# Engineering a minibinder against glycine cleavage system H protein

The target was a Basidiomycota H protein, the lipoyl-bearing carrier of the glycine cleavage system. Its binding site comprised strands and loops that mixed acidic and hydrophobic side chains.

Target sequence: MLATSMLRSTLLRSIVRSSSIGAGFAQRHMAVRTVVTTRYTIEHEWIRFDSSSSIGTIGITDYAQKSLGDVVYVELPTPETQVEKGEQIGAVESVKAASDIYAPVSGQIEEVNDALGDEPGLLNKSAHDEGWLAKIKLSNPSEFEQLLNDDAYKAFCAGSGDAH

Starting binder, 89 residues: NKEQRALGLRYKNAYVKIRRAARAKLEKEMNEALAAAKKAGDEKLYKELEALFLEKFKEMYKKLDKLRKEMIAEFKRELAELKARQAAQ

The predicted pose of the binder on its target:
């Protein structure tokens, strides 16, 4: 009998609410708001879009990496591949859980973070920065505008059951 | 190009199916072993099984990554053949 596992679940919920604020703050401190912005999906991906280059950087949120626990494997897309919004393009896996990664927008994969092959734990340590997954050249920038902004994503996470 | 994209999706979907099946099998084995240790009240065994399954997951992902690389190589070969046929038209 492990009554402590229910208590552990309660404690884990209190820990989960931390660092998506950091990504929001970084975005708000960029005075040139029309150049680089970050949006989110309900699958807990973030995409940071540079409108001047049409390049988006894709990752998973702190909410997602905390739910997964210690990441042991990252599947990344292949550079030069065309993907469509909503297409499975990768996966992040721990012993505790697995999460598929879905393309937040359509485009061509330009680059992947090869460091994740050797250090998948970068996703736990630095989900919004060093733990980026892929860079995509957007083929349809209007798809980015359909994604959740910071406030909508925070509200979504607060409504998702054990989020705060 | 529609045909080229469909080829890529076939290879990716085949790999993803294999990965999901392999994980589901290992996860089931782990959950059954951990549940048995929990039912027995053997917390030392439970922790030993957790460490054992962590290593089993790591080995599974090494094998899957090797398979994925082999499938990407085969995809690239078949893609080149498709492009050559399309260019001949």

Binder helices 1 and 2 faced this site. All structures were predicted, and every reported effect came from a computed assessment of the interface rather than a measurement. Each variant was made from the best design so far, called the parent, and its replacements were carried forward only where stated. Residues belong to the binder unless identified as the target's.

## Val16Thr

Compared with the starting design, the binder carrying Val16Thr showed a gain in predicted affinity. On helix 1, valine had grazed target Glu75 and Gln88, whereas threonine grazed only the latter. A hydroxyl may have suited these polar surroundings, although no new contact explained the gain. This variant became the parent.

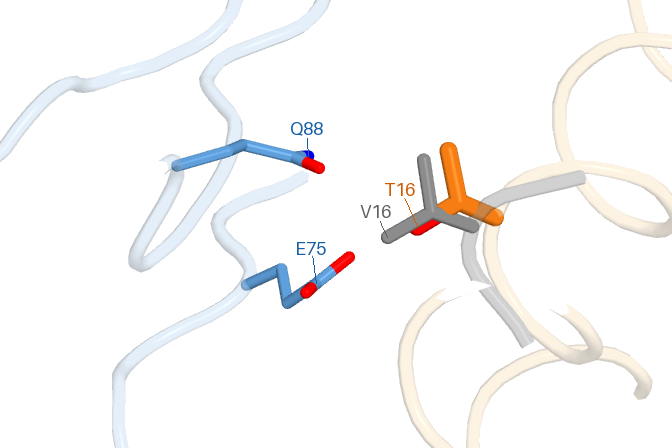
Val16Thr beside target Glu75 and Gln88, with the old side chain gray, the new one orange and target residues blue. The close-ups each come from a single predicted structure, whose polar contacts are dashed; the discussion ignores those that don't recur across predictions.

## Arg5Lys + Thr16His

The binder bearing Arg5Lys + Thr16His was predicted to engage the target far less tightly than the parent. Arg5, on helix 1, had formed salt bridges with target Glu84 and Glu87; lysine kept the charge but made no lasting contact. His16 only brushed the surface, and Tyr15 lost its hold on target Tyr73 and Glu75. Neither replacement could be blamed alone.

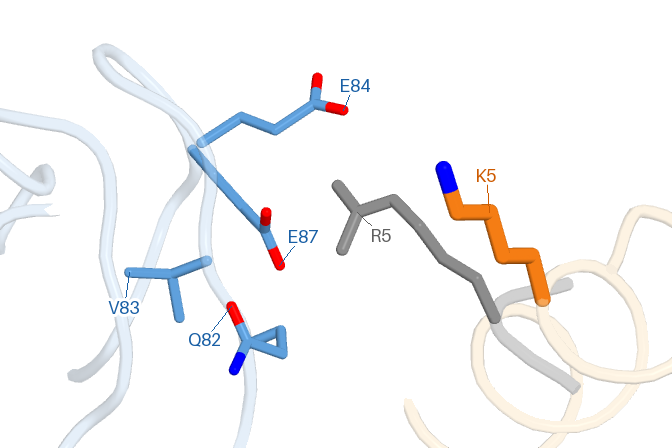
Arg5Lys with target Gln82, Val83, Glu84 and Glu87.

## Arg23Ala + Glu27Asn

Introduced into helix 1, Arg23Ala + Glu27Asn was a large setback for predicted binding. Arg23 had paired with target Glu93 and hydrogen-bonded to the backbone of target Ser94 and Val95, while Glu27 had no stable partner. The variant could not be placed reliably, plausibly because alanine could supply none of those bonds.

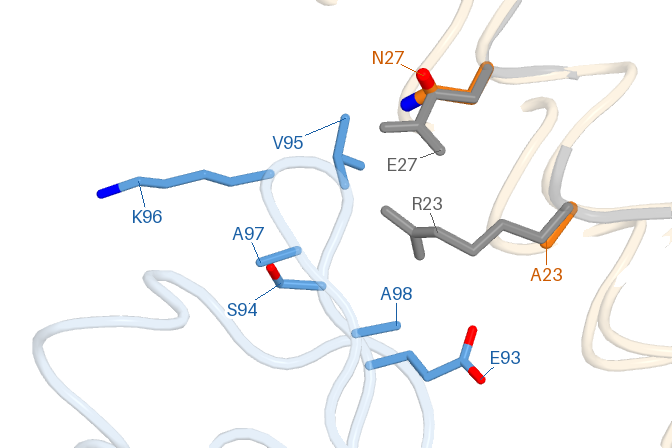
Arg23Ala + Glu27Asn superimposed on the parent's pose, beside target Glu93 through Ala98.

## Leu9Gly + Arg68Lys

Leu9Gly + Arg68Lys rendered the modelled binder much less potent at binding. On helix 2, lysine preserved arginine's hydrogen bond to the target Leu76 backbone but not its packing against target Glu75. Glycine, which can loosen helices, removed a light contact with target Glu87, and nearby Arg5 lost its bridge to that residue.

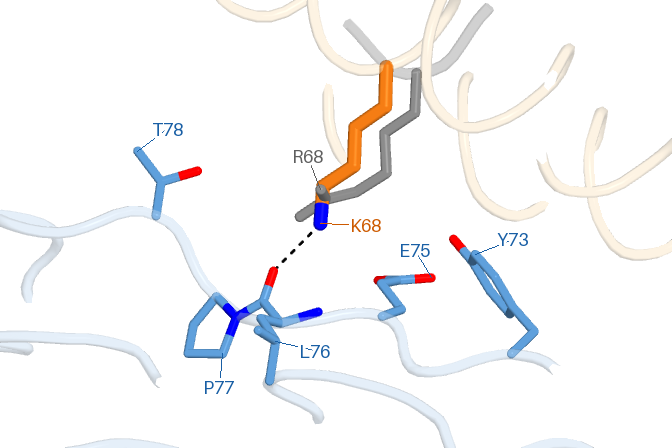
Arg68Lys with target Tyr73 and Glu75 through Thr78.

## Arg5Leu + Tyr61Ile

The Arg5Leu + Tyr61Ile variant was predicted to associate far less readily than the parent. Tyr61, on helix 2, had rested against target Val72, Tyr73 and Glu93, hydrogen-bonding to the last. In a shifted pose, isoleucine met target Val72 and Val95, and leucine could not reproduce the Arg5 salt bridges.

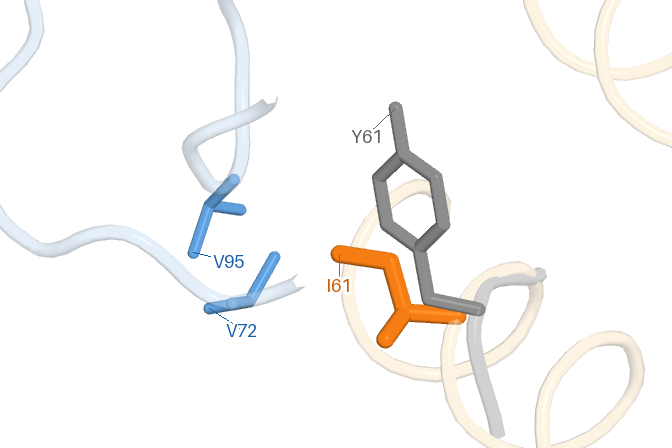
Tyr61Ile near target Val72 and Val95, with the parent superimposed on the new pose.

## Arg5Glu

Arg5Glu was strongly destabilizing for the computed complex. Glutamate made no persistent contact, probably being repelled by target Glu84 and Glu87, and Lys12 also let go of target Glu87 and Gln88. This single replacement showed that position 5 mattered on its own.

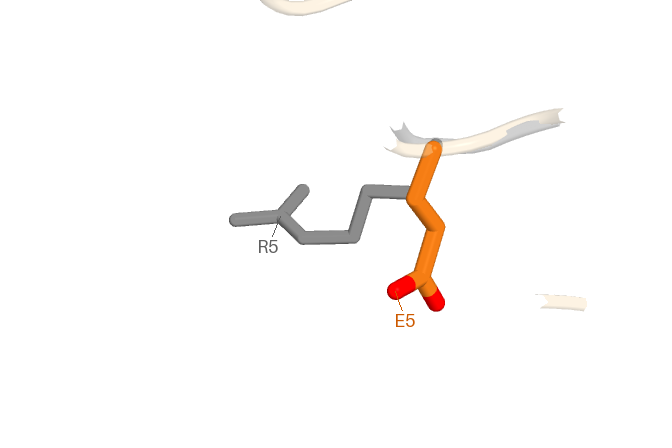
Arg5Glu with the parent superimposed on the new pose and no target residue near enough to draw.

## Arg5Leu + Arg20Pro

Relative to the parent, Arg5Leu + Arg20Pro brought a large loss of predicted affinity. The Arg5 salt bridges disappeared, as did the one between Arg20 and target Asp100. Proline may also have distorted helix 1.

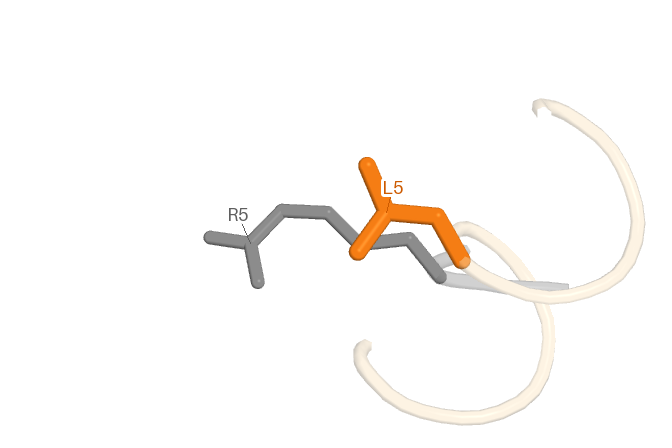
Arg5Leu with the parent overlaid on the new pose and no target residue within drawing range.

## Tyr61Arg

The binder bearing Tyr61Arg was expected to engage the target much less tightly. Arginine formed a salt bridge with target Glu93 and a hydrogen bond with target Tyr73, but Arg19 and Tyr15, respectively, lost their bonds to those residues. The added positive side chain apparently competed with existing partners.

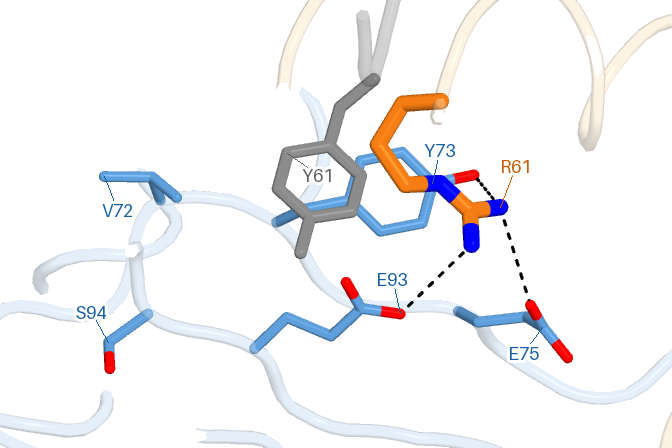
Tyr61Arg with target Val72, Tyr73, Glu75, Glu93 and Ser94.

## Arg68Met

Arg68Met was a major setback for modelled binding. Methionine still lay against target Glu75 but could not donate a hydrogen bond to the target Leu76 backbone. Side-chain length thus seemed insufficient without arginine's charged, hydrogen-bonding tip.

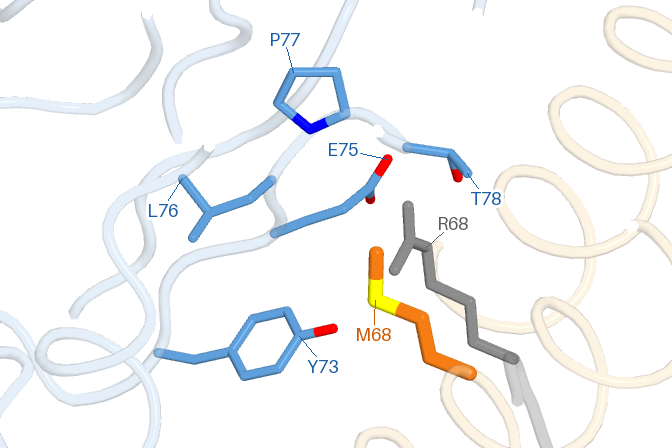
Arg68Met with target Tyr73 and Glu75 through Thr78.

## Arg19Glu + Arg20Glu

Arg19Glu + Arg20Glu was predicted to make a far less potent binder. From helix 1, Arg19 had bridged target Glu75, Glu93 and Asp100, with Arg20 sharing the aspartate. No dependable pose emerged after both charges were reversed, consistent with repulsion from this acidic cluster.

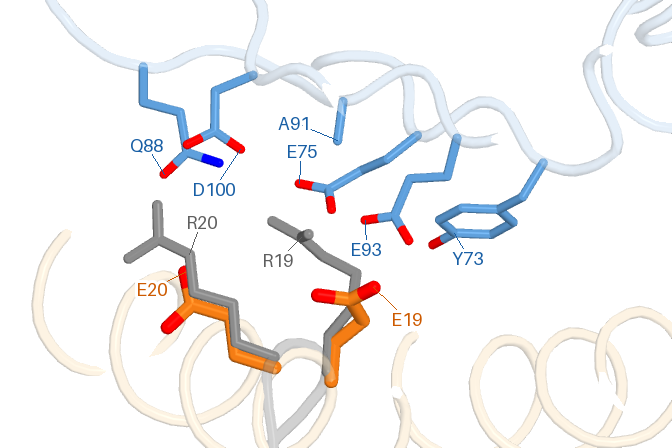
Arg19Glu + Arg20Glu superimposed on the parent's pose, near target Tyr73, Glu75, Glu93 and Asp100.

## Lys12Ile + Phe57Met

The Lys12Ile + Phe57Met variant associated much less readily in the prediction. On helix 1, isoleucine gave up lysine's salt bridge to target Glu87 and hydrogen bond to the target Gln88 backbone. On helix 2, methionine retained phenylalanine's contact with target Val95. Position 12 was therefore the likelier cause, though it was not tested alone.

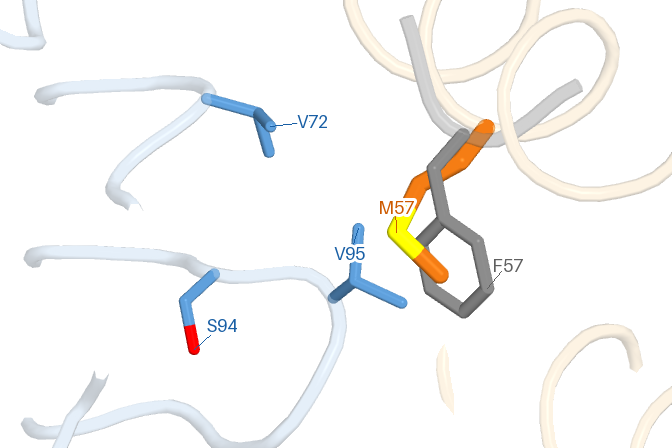
Phe57Met with target Val72, Ser94 and Val95.

## Arg23His

Arg23His greatly destabilized the modelled complex. Histidine kept the backbone hydrogen bonds to target Ser94 and Val95, but lost the bridge to target Glu93 and the packing against target Ala97 and Ala98. The binder shifted, separating Arg5 and Lys12 from target Glu87. Arginine's reach and charge probably helped position the whole helix.

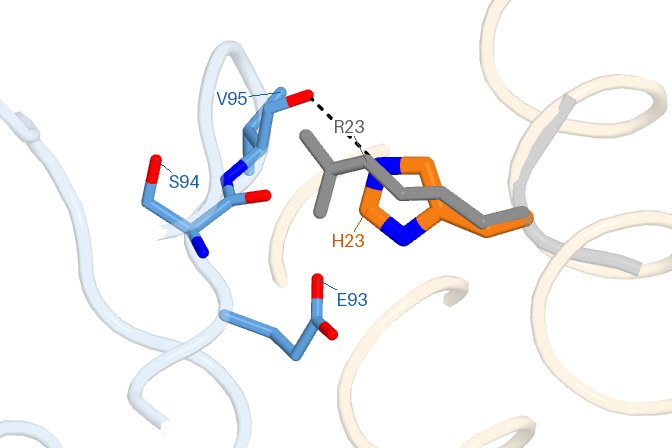
Arg23His near target Glu93, Ser94 and Val95, with the parent superimposed on the new pose.

## Arg20Lys + Asp65Asn

Compared with the parent, the binder carrying Arg20Lys + Asp65Asn gained predicted affinity. Lysine maintained the salt bridge to target Asp100, while Asn65 on helix 2 brushed target Tyr73, where aspartate had made no lasting contact. Removing a negative charge near an acidic surface may have helped, but the two contributions were not separated. This variant became the parent, retaining Thr16.

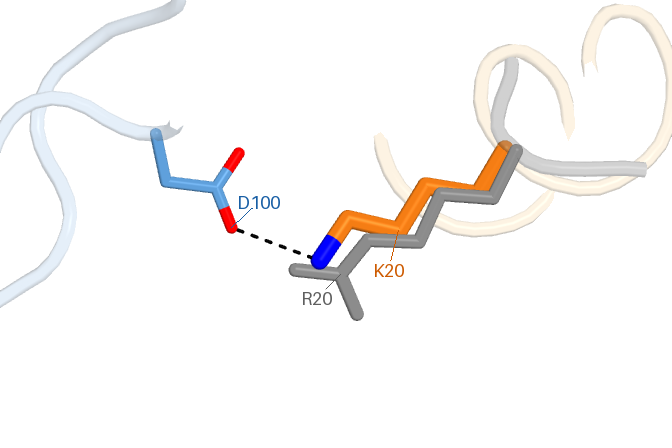
Arg20Lys with target Asp100.

## Arg23Ile + Glu27Pro

The binder bearing Arg23Ile + Glu27Pro was computed to engage the target far less tightly than its new parent. Isoleucine could not replace arginine's polar bonds to target Glu93, Ser94 and Val95. Glu27 had only skimmed target Lys96, but proline may have disrupted the helix. The binding pose was left uncertain.

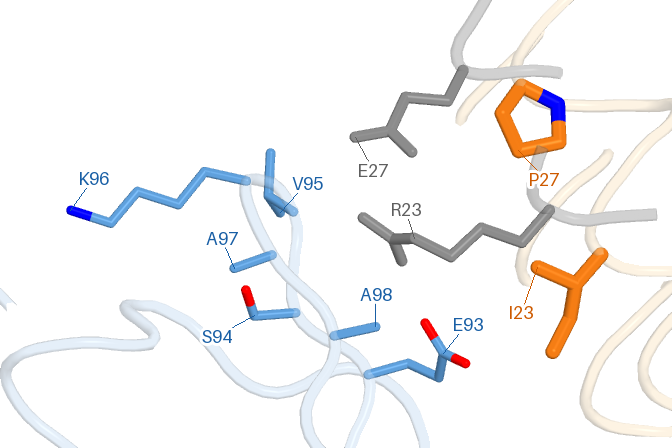
Arg23Ile + Glu27Pro with target Glu93 through Ala98.

## Arg19Asn + Arg68Met

Introduced together, Arg19Asn + Arg68Met set predicted binding back sharply. The short, neutral asparagine exchanged arginine's salt-bridge network for a hydrogen bond to target Glu93. The pose moved, and methionine merely grazed target Tyr73. Because Arg68Met had already been costly alone, the share due to Arg19Asn was unclear.

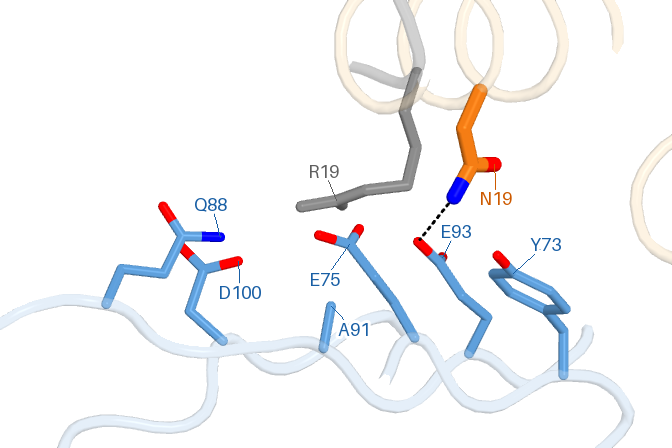
Arg19Asn with target Tyr73, Glu75, Glu93 and Asp100.

## Tyr61His

Tyr61His left the modelled binder less potent at binding than the parent. Histidine preserved the packing against target Tyr73 and Glu93 and the hydrogen bond to the latter, but no longer packed against target Val72. Partial mimicry of tyrosine may explain why the loss was milder than with arginine.

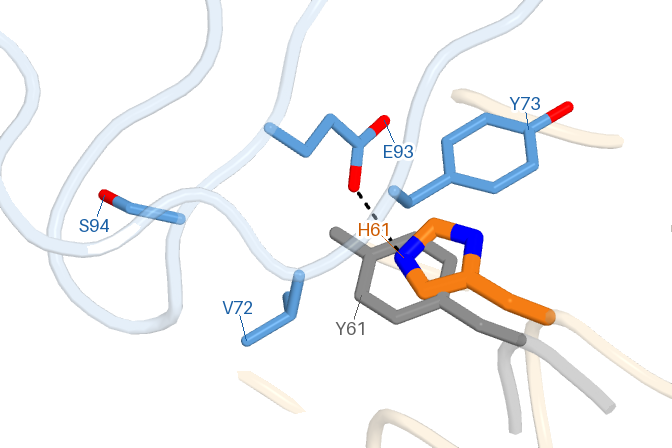
Tyr61His with target Val72, Tyr73, Glu93 and Ser94.

## Arg68Asp

The Arg68Asp variant was predicted to associate far less readily than the parent. Aspartate lost the contacts with target Glu75 and Leu76, presumably because it was both short and negatively charged. Arg5, Lys12 and Tyr15 on the other helix lost contacts as well.

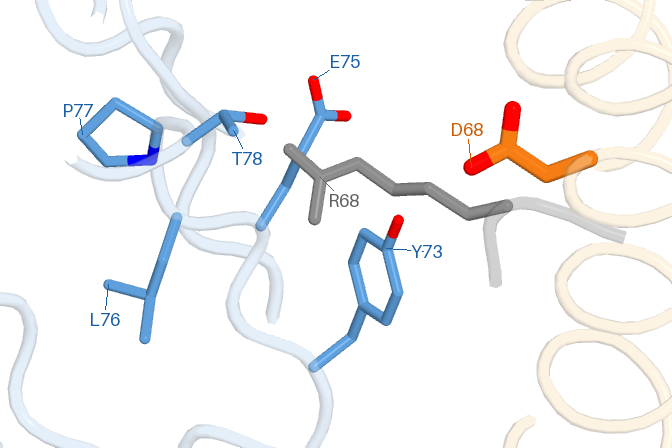
Arg68Asp with target Tyr73 and Glu75 through Thr78.

## The final design

The best design carried Val16Thr + Arg20Lys + Asp65Asn, and its predicted binding was far better than that of the starting binder.

Final sequence: NKEQRALGLRYKNAYTKIRKAARAKLEKEMNEALAAAKKAGDEKLYKELEALFLEKFKEMYKKLNKLRKEMIAEFKRELAELKARQAAQ

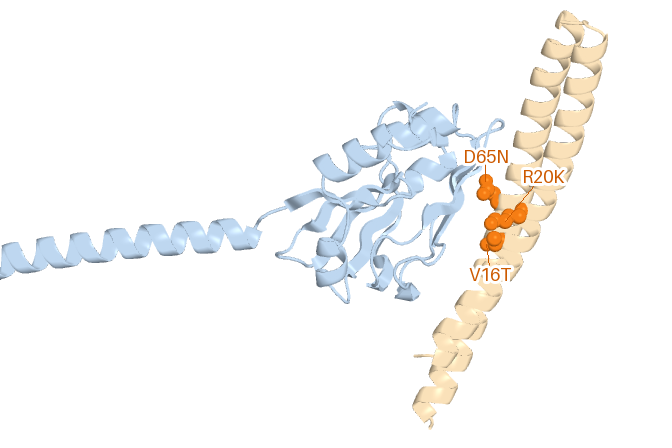
The whole final complex, with the target pale blue, the binder pale orange and the side chains of Val16Thr + Arg20Lys + Asp65Asn as orange spheres.

## What the target wanted from a binder

The predictions favored positive side chains along helix 1, matched to the target's acids: Arg5 to target Glu84 and Glu87, Lys12 to target Glu87, Arg19 to target Glu75, Glu93 and Asp100, and Arg23 to target Glu93 and the adjoining loop backbone. On helix 2, they favored a large, hydrogen-bonding aromatic ring at Tyr61, and Arg68 reaching the target Leu76 backbone. Hydrophobic Met30 and Phe57 covered target Val95. The evidence for keeping a side chain was firmest at positions 5, 23, 61 and 68, each of which was replaced alone.

Predicted gains came from conservative changes around these anchors: a small polar threonine at 16, and lysine at 20 together with neutral asparagine at 65. The predictions disfavored shortening or neutralizing the anchoring arginines, placing acids opposite the target's acids, and substituting arginine for Tyr61 where the nearby target residues already had partners. Variants that put proline or glycine into helix 1 also fared poorly, although always alongside another replacement.